# Nanobody substitutions against a bacterial DNA methyltransferase

The target is bacterial methylated-DNA--[protein]-cysteine S-methyltransferase.

Target sequence: MVSYQRIYRVVRRIPQGRVATYGQVASLAGLAGHARQVGYALHALPDGTIVPWHRVVNAAGRISARATPGGDLVQRLLLEREGIRLDARGRVSLDQVRWKPRARVGAG

Starting nanobody, numbered sequentially along the chain: EVQLVESGGGQVETGGSLRLSCQASGSNLNLLLMAWFRQRPGKEREFVATIWGDDDSTTYGSSVKGRFTISRDNAKSTVYLQMNSLKPEDTAVYYCYAYSYGTESWGQGTQVTVSS

Computed backbone of the complex, before any changes:
Amino acid sequence: MVSYQRIYRVVRRIPQGRVATYGQVASLAGLAGHARQVGYALHALPDGTIVPWHRVVNAAGRISARATPGGDLVQRLLLEREGIRLDARGRVSLDQVRWKPRARVGAG
Amino acid sequence: EVQLVESGGGQVETGGSLRLSCQASGSNLNLLLMAWFRQRPGKEREFVATIWGDDDSTTYGSSVKGRFTISRDNAKSTVYLQMNSLKPEDTAVYYCYAYSYGTESWGQGTQVTVSS
């Protein structure tokens, strides 16, 4: 699962109090255009994971709708604990809270 | 593995009070949070209140804020929900919930019925 490990490494870099979109994570993992693969990788995370999957949202800034009871509510609780406000529809303000990582590669 | 057992449900008149308890037991009780959820008739399960394991900070759902209080007894791994000024719309099955690092546990639920 080489691409999953790249995705997890990117997600681990998202700071507390910030979010990234699925597309942003995909691009930083070298999988530009493959945002669906990020969703698959996060779904595959084992119980007890320390990967901060809750910090990944869709392009509209909305937390995921999950079929399991309480799944989207847990993501909301985790984000609100970090000081991120969500509206009634589960959206964050990407202008205010989106992670803006520094350039990964120097001049060259 | 964490097991959760709720108690304290019952029937009460509008304006009354009830106190729910949730006792956690198991091999690892270092929980990140404990919470109460409820499911009203015909509705999806919804958040009521949470208490965080590291500093006892609390968060409430908007429909219960100011009327419900979540608290914890650190010595017994028990979480309480004090429900005051009860309304008929508070009628629901109340579920205890615990979360620790991607692992979640639910209690079986306790019925609260608020009659007019």

All structures and binding outcomes here are computed, and none has been measured in the laboratory.

## Trp52→Phe + Glu104→Asp

The binder's Trp52, in CDR2, lies against target Leu77, Leu78 and Arg81, while its Glu104, in CDR3, has no lasting contact. The design ranks about level with the start, which remains the working design. Phe52 reaches only Arg81, and binder Trp106 gains contact with target Pro69. A smaller aromatic ring seems tolerable.

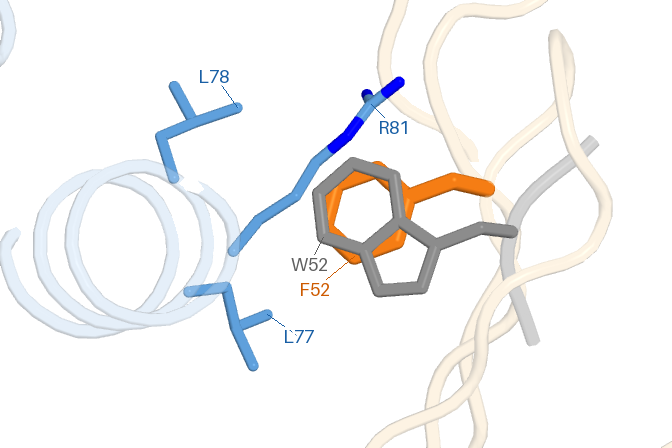
Trp52→Phe, with the old side chain gray, the new one orange, and target Leu77, Leu78 and Arg81 blue. These views use one predicted model apiece and draw its polar contacts as dashes; a bond that most other predictions lack is treated as absent in the text.

## Tyr101→Gly + Gly102→Arg

In CDR3, Tyr101 forms backbone hydrogen bonds with target Gly48 and Thr49, and Gly102 grazes target Asp47 and Gly48. The pair is predicted to boost binding and is carried forward. Gly101 loses those bonds, but Arg102 lies along target Leu45, Pro46, Asp47 and Thr49. Its backbone hydrogen-bonds to Asp47, as does binder Thr103. This broader contact probably outweighs the loss.

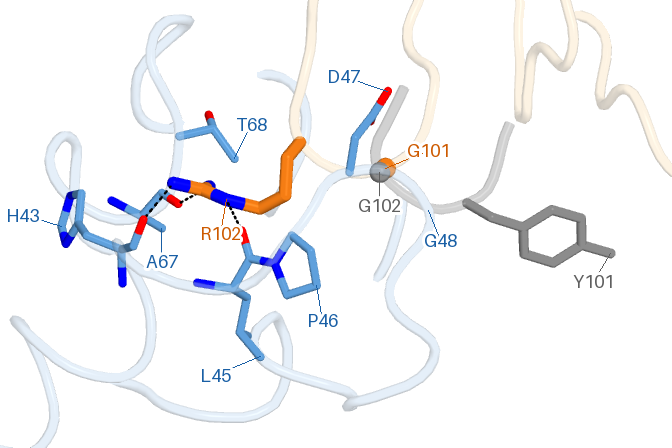
Tyr101→Gly + Gly102→Arg beside target Leu45, Pro46, Asp47 and Gly48.

## Leu32→Phe + Tyr99→Asp

Leu32 in CDR1 brushes target Leu78, and Tyr99 in CDR3 rests on target Val74. The design ranks far below the working design, with no reliable binding geometry. A carboxylate may be costly beside the nonpolar valine, though Phe32 could also contribute.

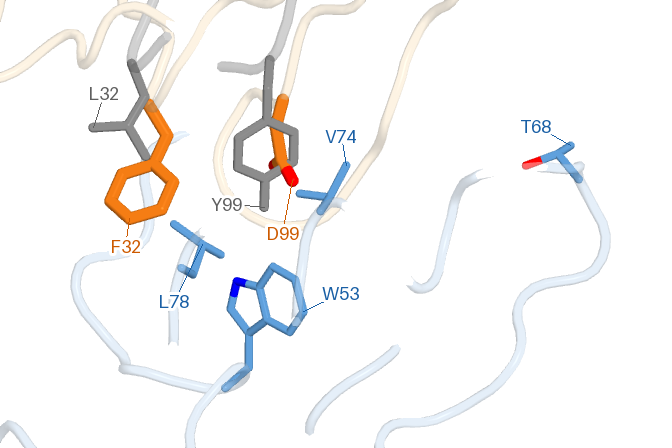
Leu32→Phe + Tyr99→Asp near target Trp53, Val74 and Leu78.

## Tyr97→Trp + Tyr99→Glu

Both CDR3 tyrosines contact target Val74. Replacing them is computed to be strongly unfavorable, and the binder cannot be placed with confidence. An acid at position 99 is again suspect, as is crowding by Trp97.

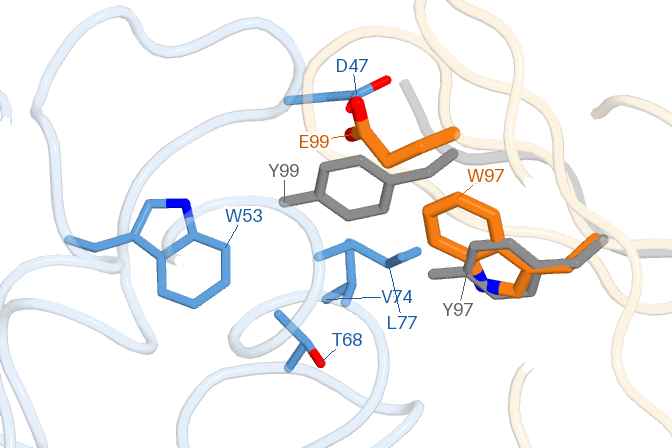
Tyr97→Trp + Tyr99→Glu overlaid on the working design's pose, near target Trp53, Val74 and Leu77.

## Leu33→Tyr + Asp55→Glu

Leu33 in CDR1 just reaches target Leu77, while Asp55 in CDR2 forms a salt bridge with target Arg81. Predicted binding diminishes sharply, leaving no trustworthy pose. Tyrosine may be too bulky, or the longer acid may misalign the bridge.

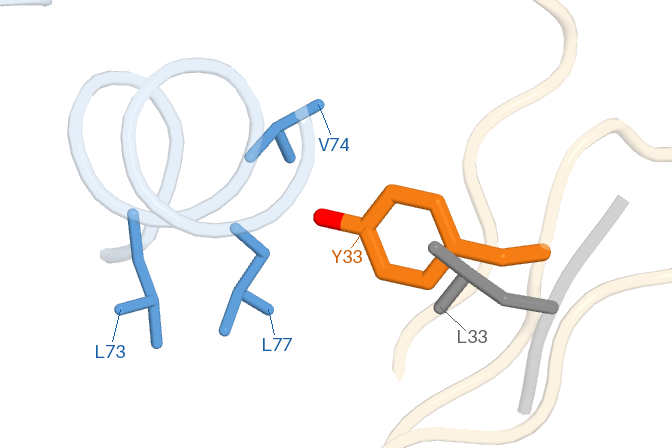
Leu33→Tyr beside target Leu73, Val74 and Leu77.

## Ser57→Gly + Arg102→Glu

Ser57 in CDR2 lightly touches target Arg81, and binder Arg102 lines the target loop around Asp47. This design ranks much lower, and its contacts are uncertain. Reversing the charge beside Asp47 plausibly causes repulsion, while glycine may loosen CDR2.

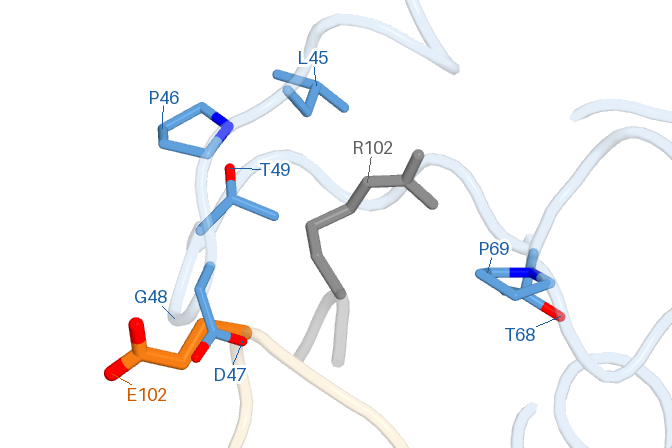
Arg102→Glu overlaid on the working design's pose, near target Leu45, Pro46, Asp47 and Thr49.

## Leu33→Tyr + Thr103→Ile

Binder Leu33 grazes target Leu77, while Thr103 in CDR3 hydrogen-bonds to target Asp47 through both backbone and side chain. The combination is computed to be very unfavorable, with no dependable pose. Isoleucine lacks the bonding hydroxyl, but Tyr33 has now appeared in two large losses, so either could be responsible.

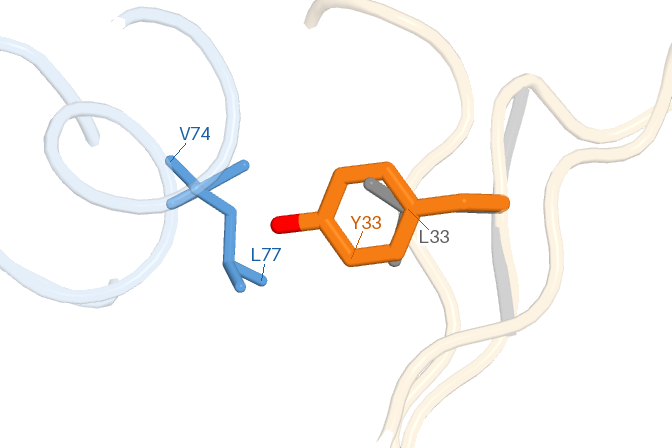
Leu33→Tyr overlaid on the working design's pose, beside target Val74 and Leu77.

## Trp52→Ile + Arg102→Trp

Binder Trp52 covers the target helix at Leu77, Leu78 and Arg81, and binder Arg102 meets the target's Asp47 loop. These substitutions are predicted to diminish binding greatly. No convincing complex emerges, perhaps because two separate anchors change at once.

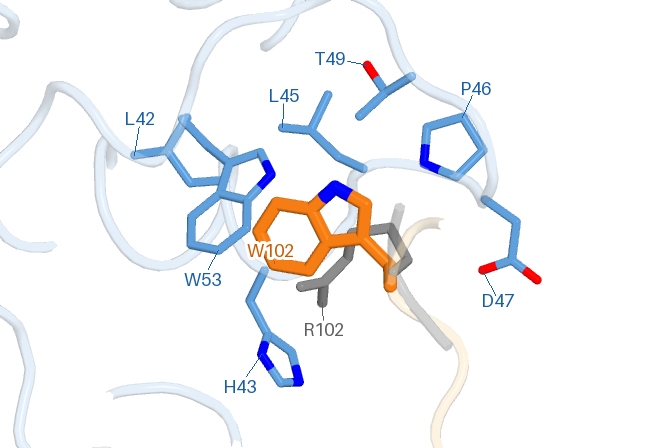
Arg102→Trp near target Leu42, Leu45, Asp47 and Trp53.

## Trp52→Leu + Ser100→Val

Binder Trp52 sits on the same helix, while Ser100 in CDR3 hydrogen-bonds to target Asp47 and the backbone of target Gly48. The result ranks far lower, with its placement unresolved. Losing the aromatic face, the serine hydroxyl or both may explain this.

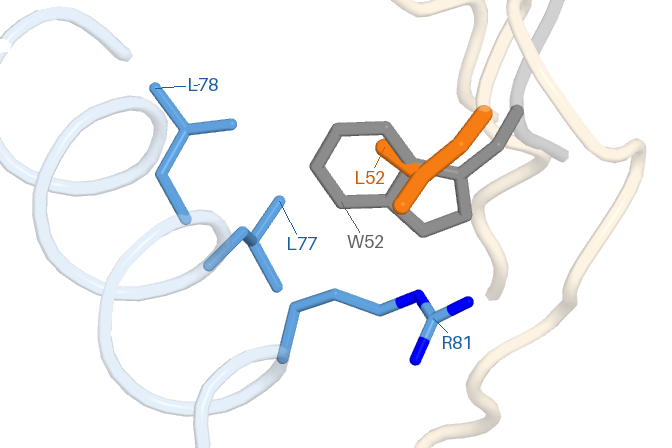
Trp52→Leu beside target Leu77, Leu78 and Arg81.

## Tyr99→Gln + Ser100→Thr

Binder Tyr99 touches target Val74, and binder Ser100 bonds to target Asp47 and Gly48. Predicted binding is essentially unchanged, so the working design stays. Gln99 still touches Val74, and Thr100 keeps the bond to Asp47 but not Gly48. Tolerance of glutamine suggests that position 99 needs no ring, and that the earlier acidic designs suffer from their charge or their accompanying substitutions.

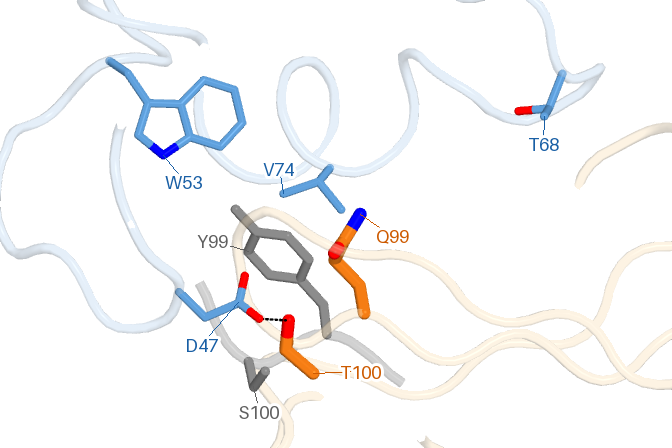
Tyr99→Gln + Ser100→Thr near target Asp47, Trp53 and Val74.

## Leu31→Phe + Tyr97→Thr

Leu31 in CDR1 has no persistent contact, while binder Tyr97 leans on target Val74. The pair is computed to be favorable and enters the working design. Neither new residue steadily touches the target, so any benefit is probably indirect. Framework Phe37 now meets target Gly70, and binder Tyr99 bonds to that glycine's backbone and touches target Leu73. Binder Arg102 no longer rests against target Pro46 and Asp47. A smaller residue at 97 may let its neighbors settle closer.

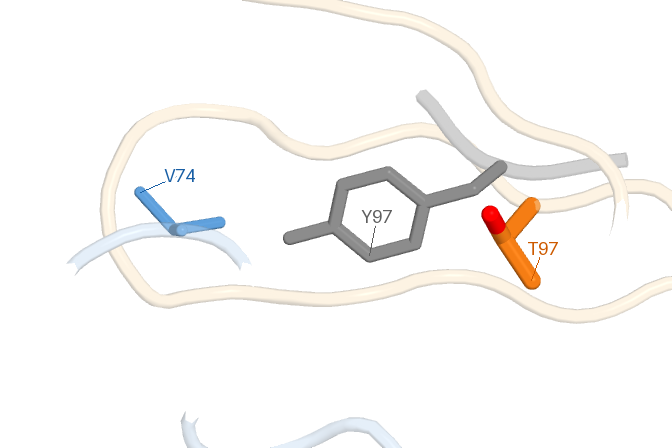
Tyr97→Thr beside target Val74.

## Trp52→Val + Arg102→Tyr

Binder Trp52 spans target Leu77, Leu78 and Arg81. Binder Arg102 now hydrogen-bonds to the target's Leu42 backbone and Asp47, and lies on target Trp53 near the like-charged target Arg66. The design ranks much lower. Val52 retains only Leu77, whereas Tyr102 touches Leu42, Trp53 and Arg66 but lacks the Leu42 bond. Any relief of repulsion apparently fails to offset these losses.

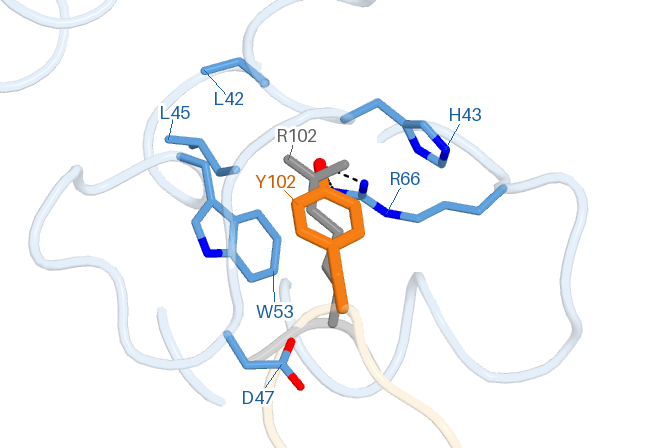
Arg102→Tyr among target Leu42, Asp47, Trp53 and Arg66.

## Thr50→Tyr + Arg102→Lys

Thr50 in CDR2 contacts target Leu77, and binder Arg102 engages target Leu42, Asp47 and Trp53. A large drop in binding is predicted. Tyr50 still touches Leu77, while Lys102 leaves Trp53 and bonds to the backbones of target His43 and Leu45. Binder Tyr99 loses target Gly70 and Leu73. Charge alone may not replace arginine's flat guanidinium group, or Tyr50 may disturb the fit.

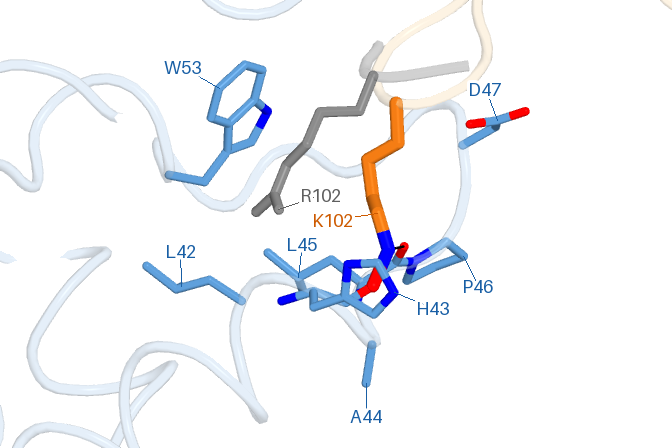
Arg102→Lys near target Leu42, His43, Leu45 and Trp53.

## Tyr99→Leu + Glu104→Ser

Binder Tyr99 bonds to target Gly70 and touches target Leu73 and Val74, while binder Glu104 hydrogen-bonds to target Thr68. This design ranks higher and becomes the working design. The pose shifts, placing Leu99 against target Trp53, Val74 and Leu78, and Ser104 against Val74. Framework Phe37 and Phe47 move onto target Leu77, and framework Arg45 onto Leu73. Better nonpolar packing seems to repay the lost hydrogen bonds, although neither substitution is tested alone.

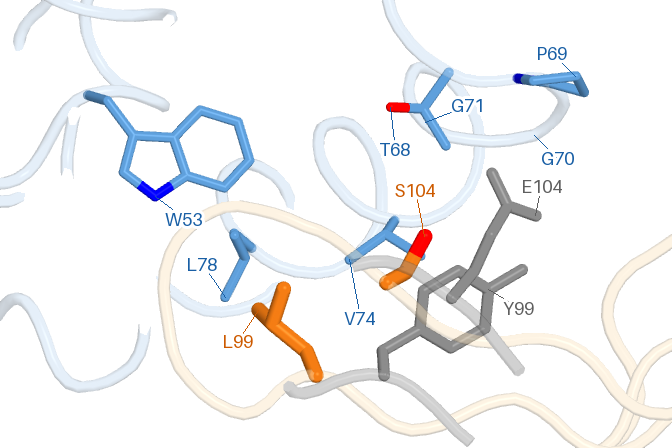
Tyr99→Leu + Glu104→Ser among target Trp53, Thr68, Val74 and Leu78.

## Ser57→Phe + Leu99→Ile

Binder Ser57 now hydrogen-bonds to target Arg81, and binder Leu99 nestles among target Trp53, Val74 and Leu78. The pair is computed to be highly unfavorable and yields no credible pose. Phenylalanine lacks the serine hydroxyl, and isoleucine's branch near the backbone may fit poorly.

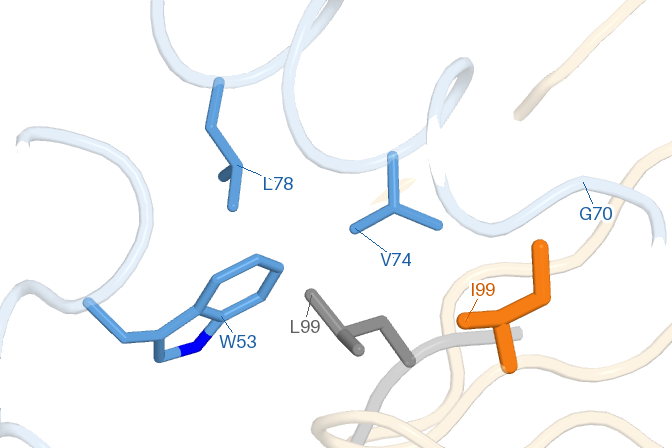
Leu99→Ile beside target Trp53, Val74 and Leu78.

## Ser57→Leu + Leu99→Trp

The same binder residues change, Ser57 at target Arg81 and Leu99 at the target's nonpolar patch. Predicted binding falls steeply. In a shifted pose, Leu57 hardly reaches Arg81, and Trp99 abandons target Trp53 and Leu78 to lie on target Gly70, Gly71, Leu73 and Val74. The indole may be too large for leucine's site, and the lost hydrogen bond may add to the cost.

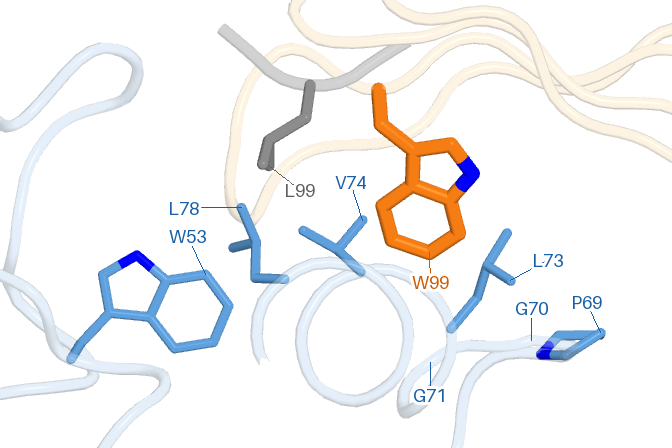
Leu99→Trp near target Trp53, Gly70, Leu73 and Val74.

## Thr97→Asp + Ser104→Asp

Binder Thr97 skims target Val74, and binder Ser104 rests against it. The design ranks far lower, with no well-defined pose. Two carboxylates near valine are probably costly to desolvate. Asp104 is tolerated in the first design, but there it makes no steady contact.

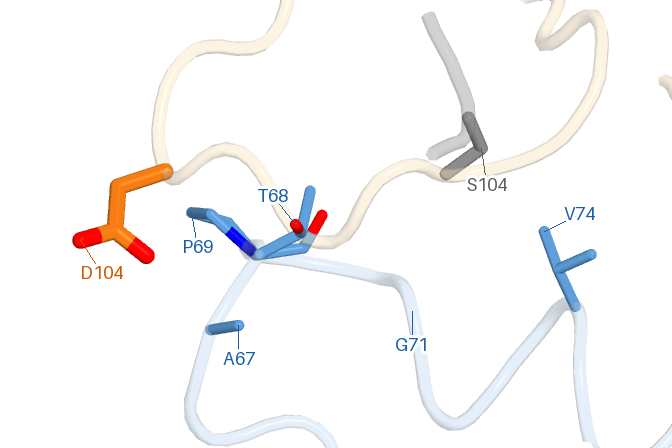
Ser104→Asp overlaid on the working design's pose, near target Thr68, Pro69 and Val74.

## The resulting design

The best design carries Leu31→Phe + Tyr97→Thr + Tyr99→Leu + Tyr101→Gly + Gly102→Arg + Glu104→Ser. It ranks far above the start, and its interface is predicted with moderate confidence.

Final sequence: EVQLVESGGGQVETGGSLRLSCQASGSNLNFLLMAWFRQRPGKEREFVATIWGDDDSTTYGSSVKGRFTISRDNAKSTVYLQMNSLKPEDTAVYYCTALSGRTSSWGQGTQVTVSS

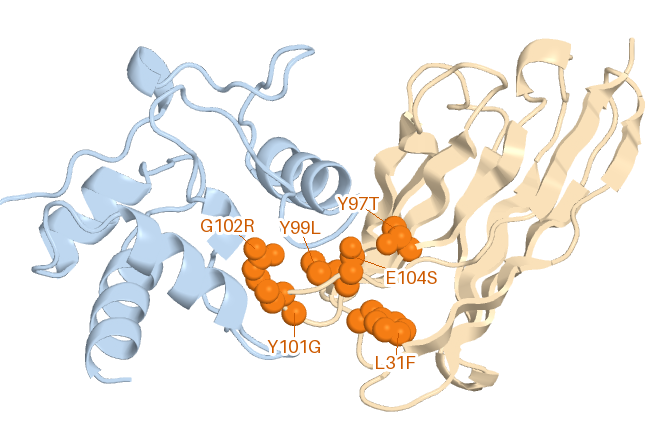
The final complex, with the target pale blue, the binder pale orange and the substituted side chains as orange spheres.

## What the target wants

Along the target helix, the predictions favor nonpolar cover for Leu73, Leu77 and Leu78, supplied by binder Phe37, Phe47, Trp106 and an aromatic residue at 52. Binder Asp54, Asp55 and Ser57 provide polar partners for target Arg81.

In CDR3, they favor leucine at 99 against target Trp53, Val74 and Leu78, with small neutral residues at 97 and 104. Glycine at 101 and arginine at 102 suit the target's Leu42, Leu45 and Trp53.

They disfavor designs with acids facing target Val74, aliphatic residues at binder position 52, tyrosine at 33 or 50, a replacement for Arg102, or loss of the hydroxyl at 57, 100 or 103. Because every substitution comes in a pair, each of these single-position preferences remains an inference.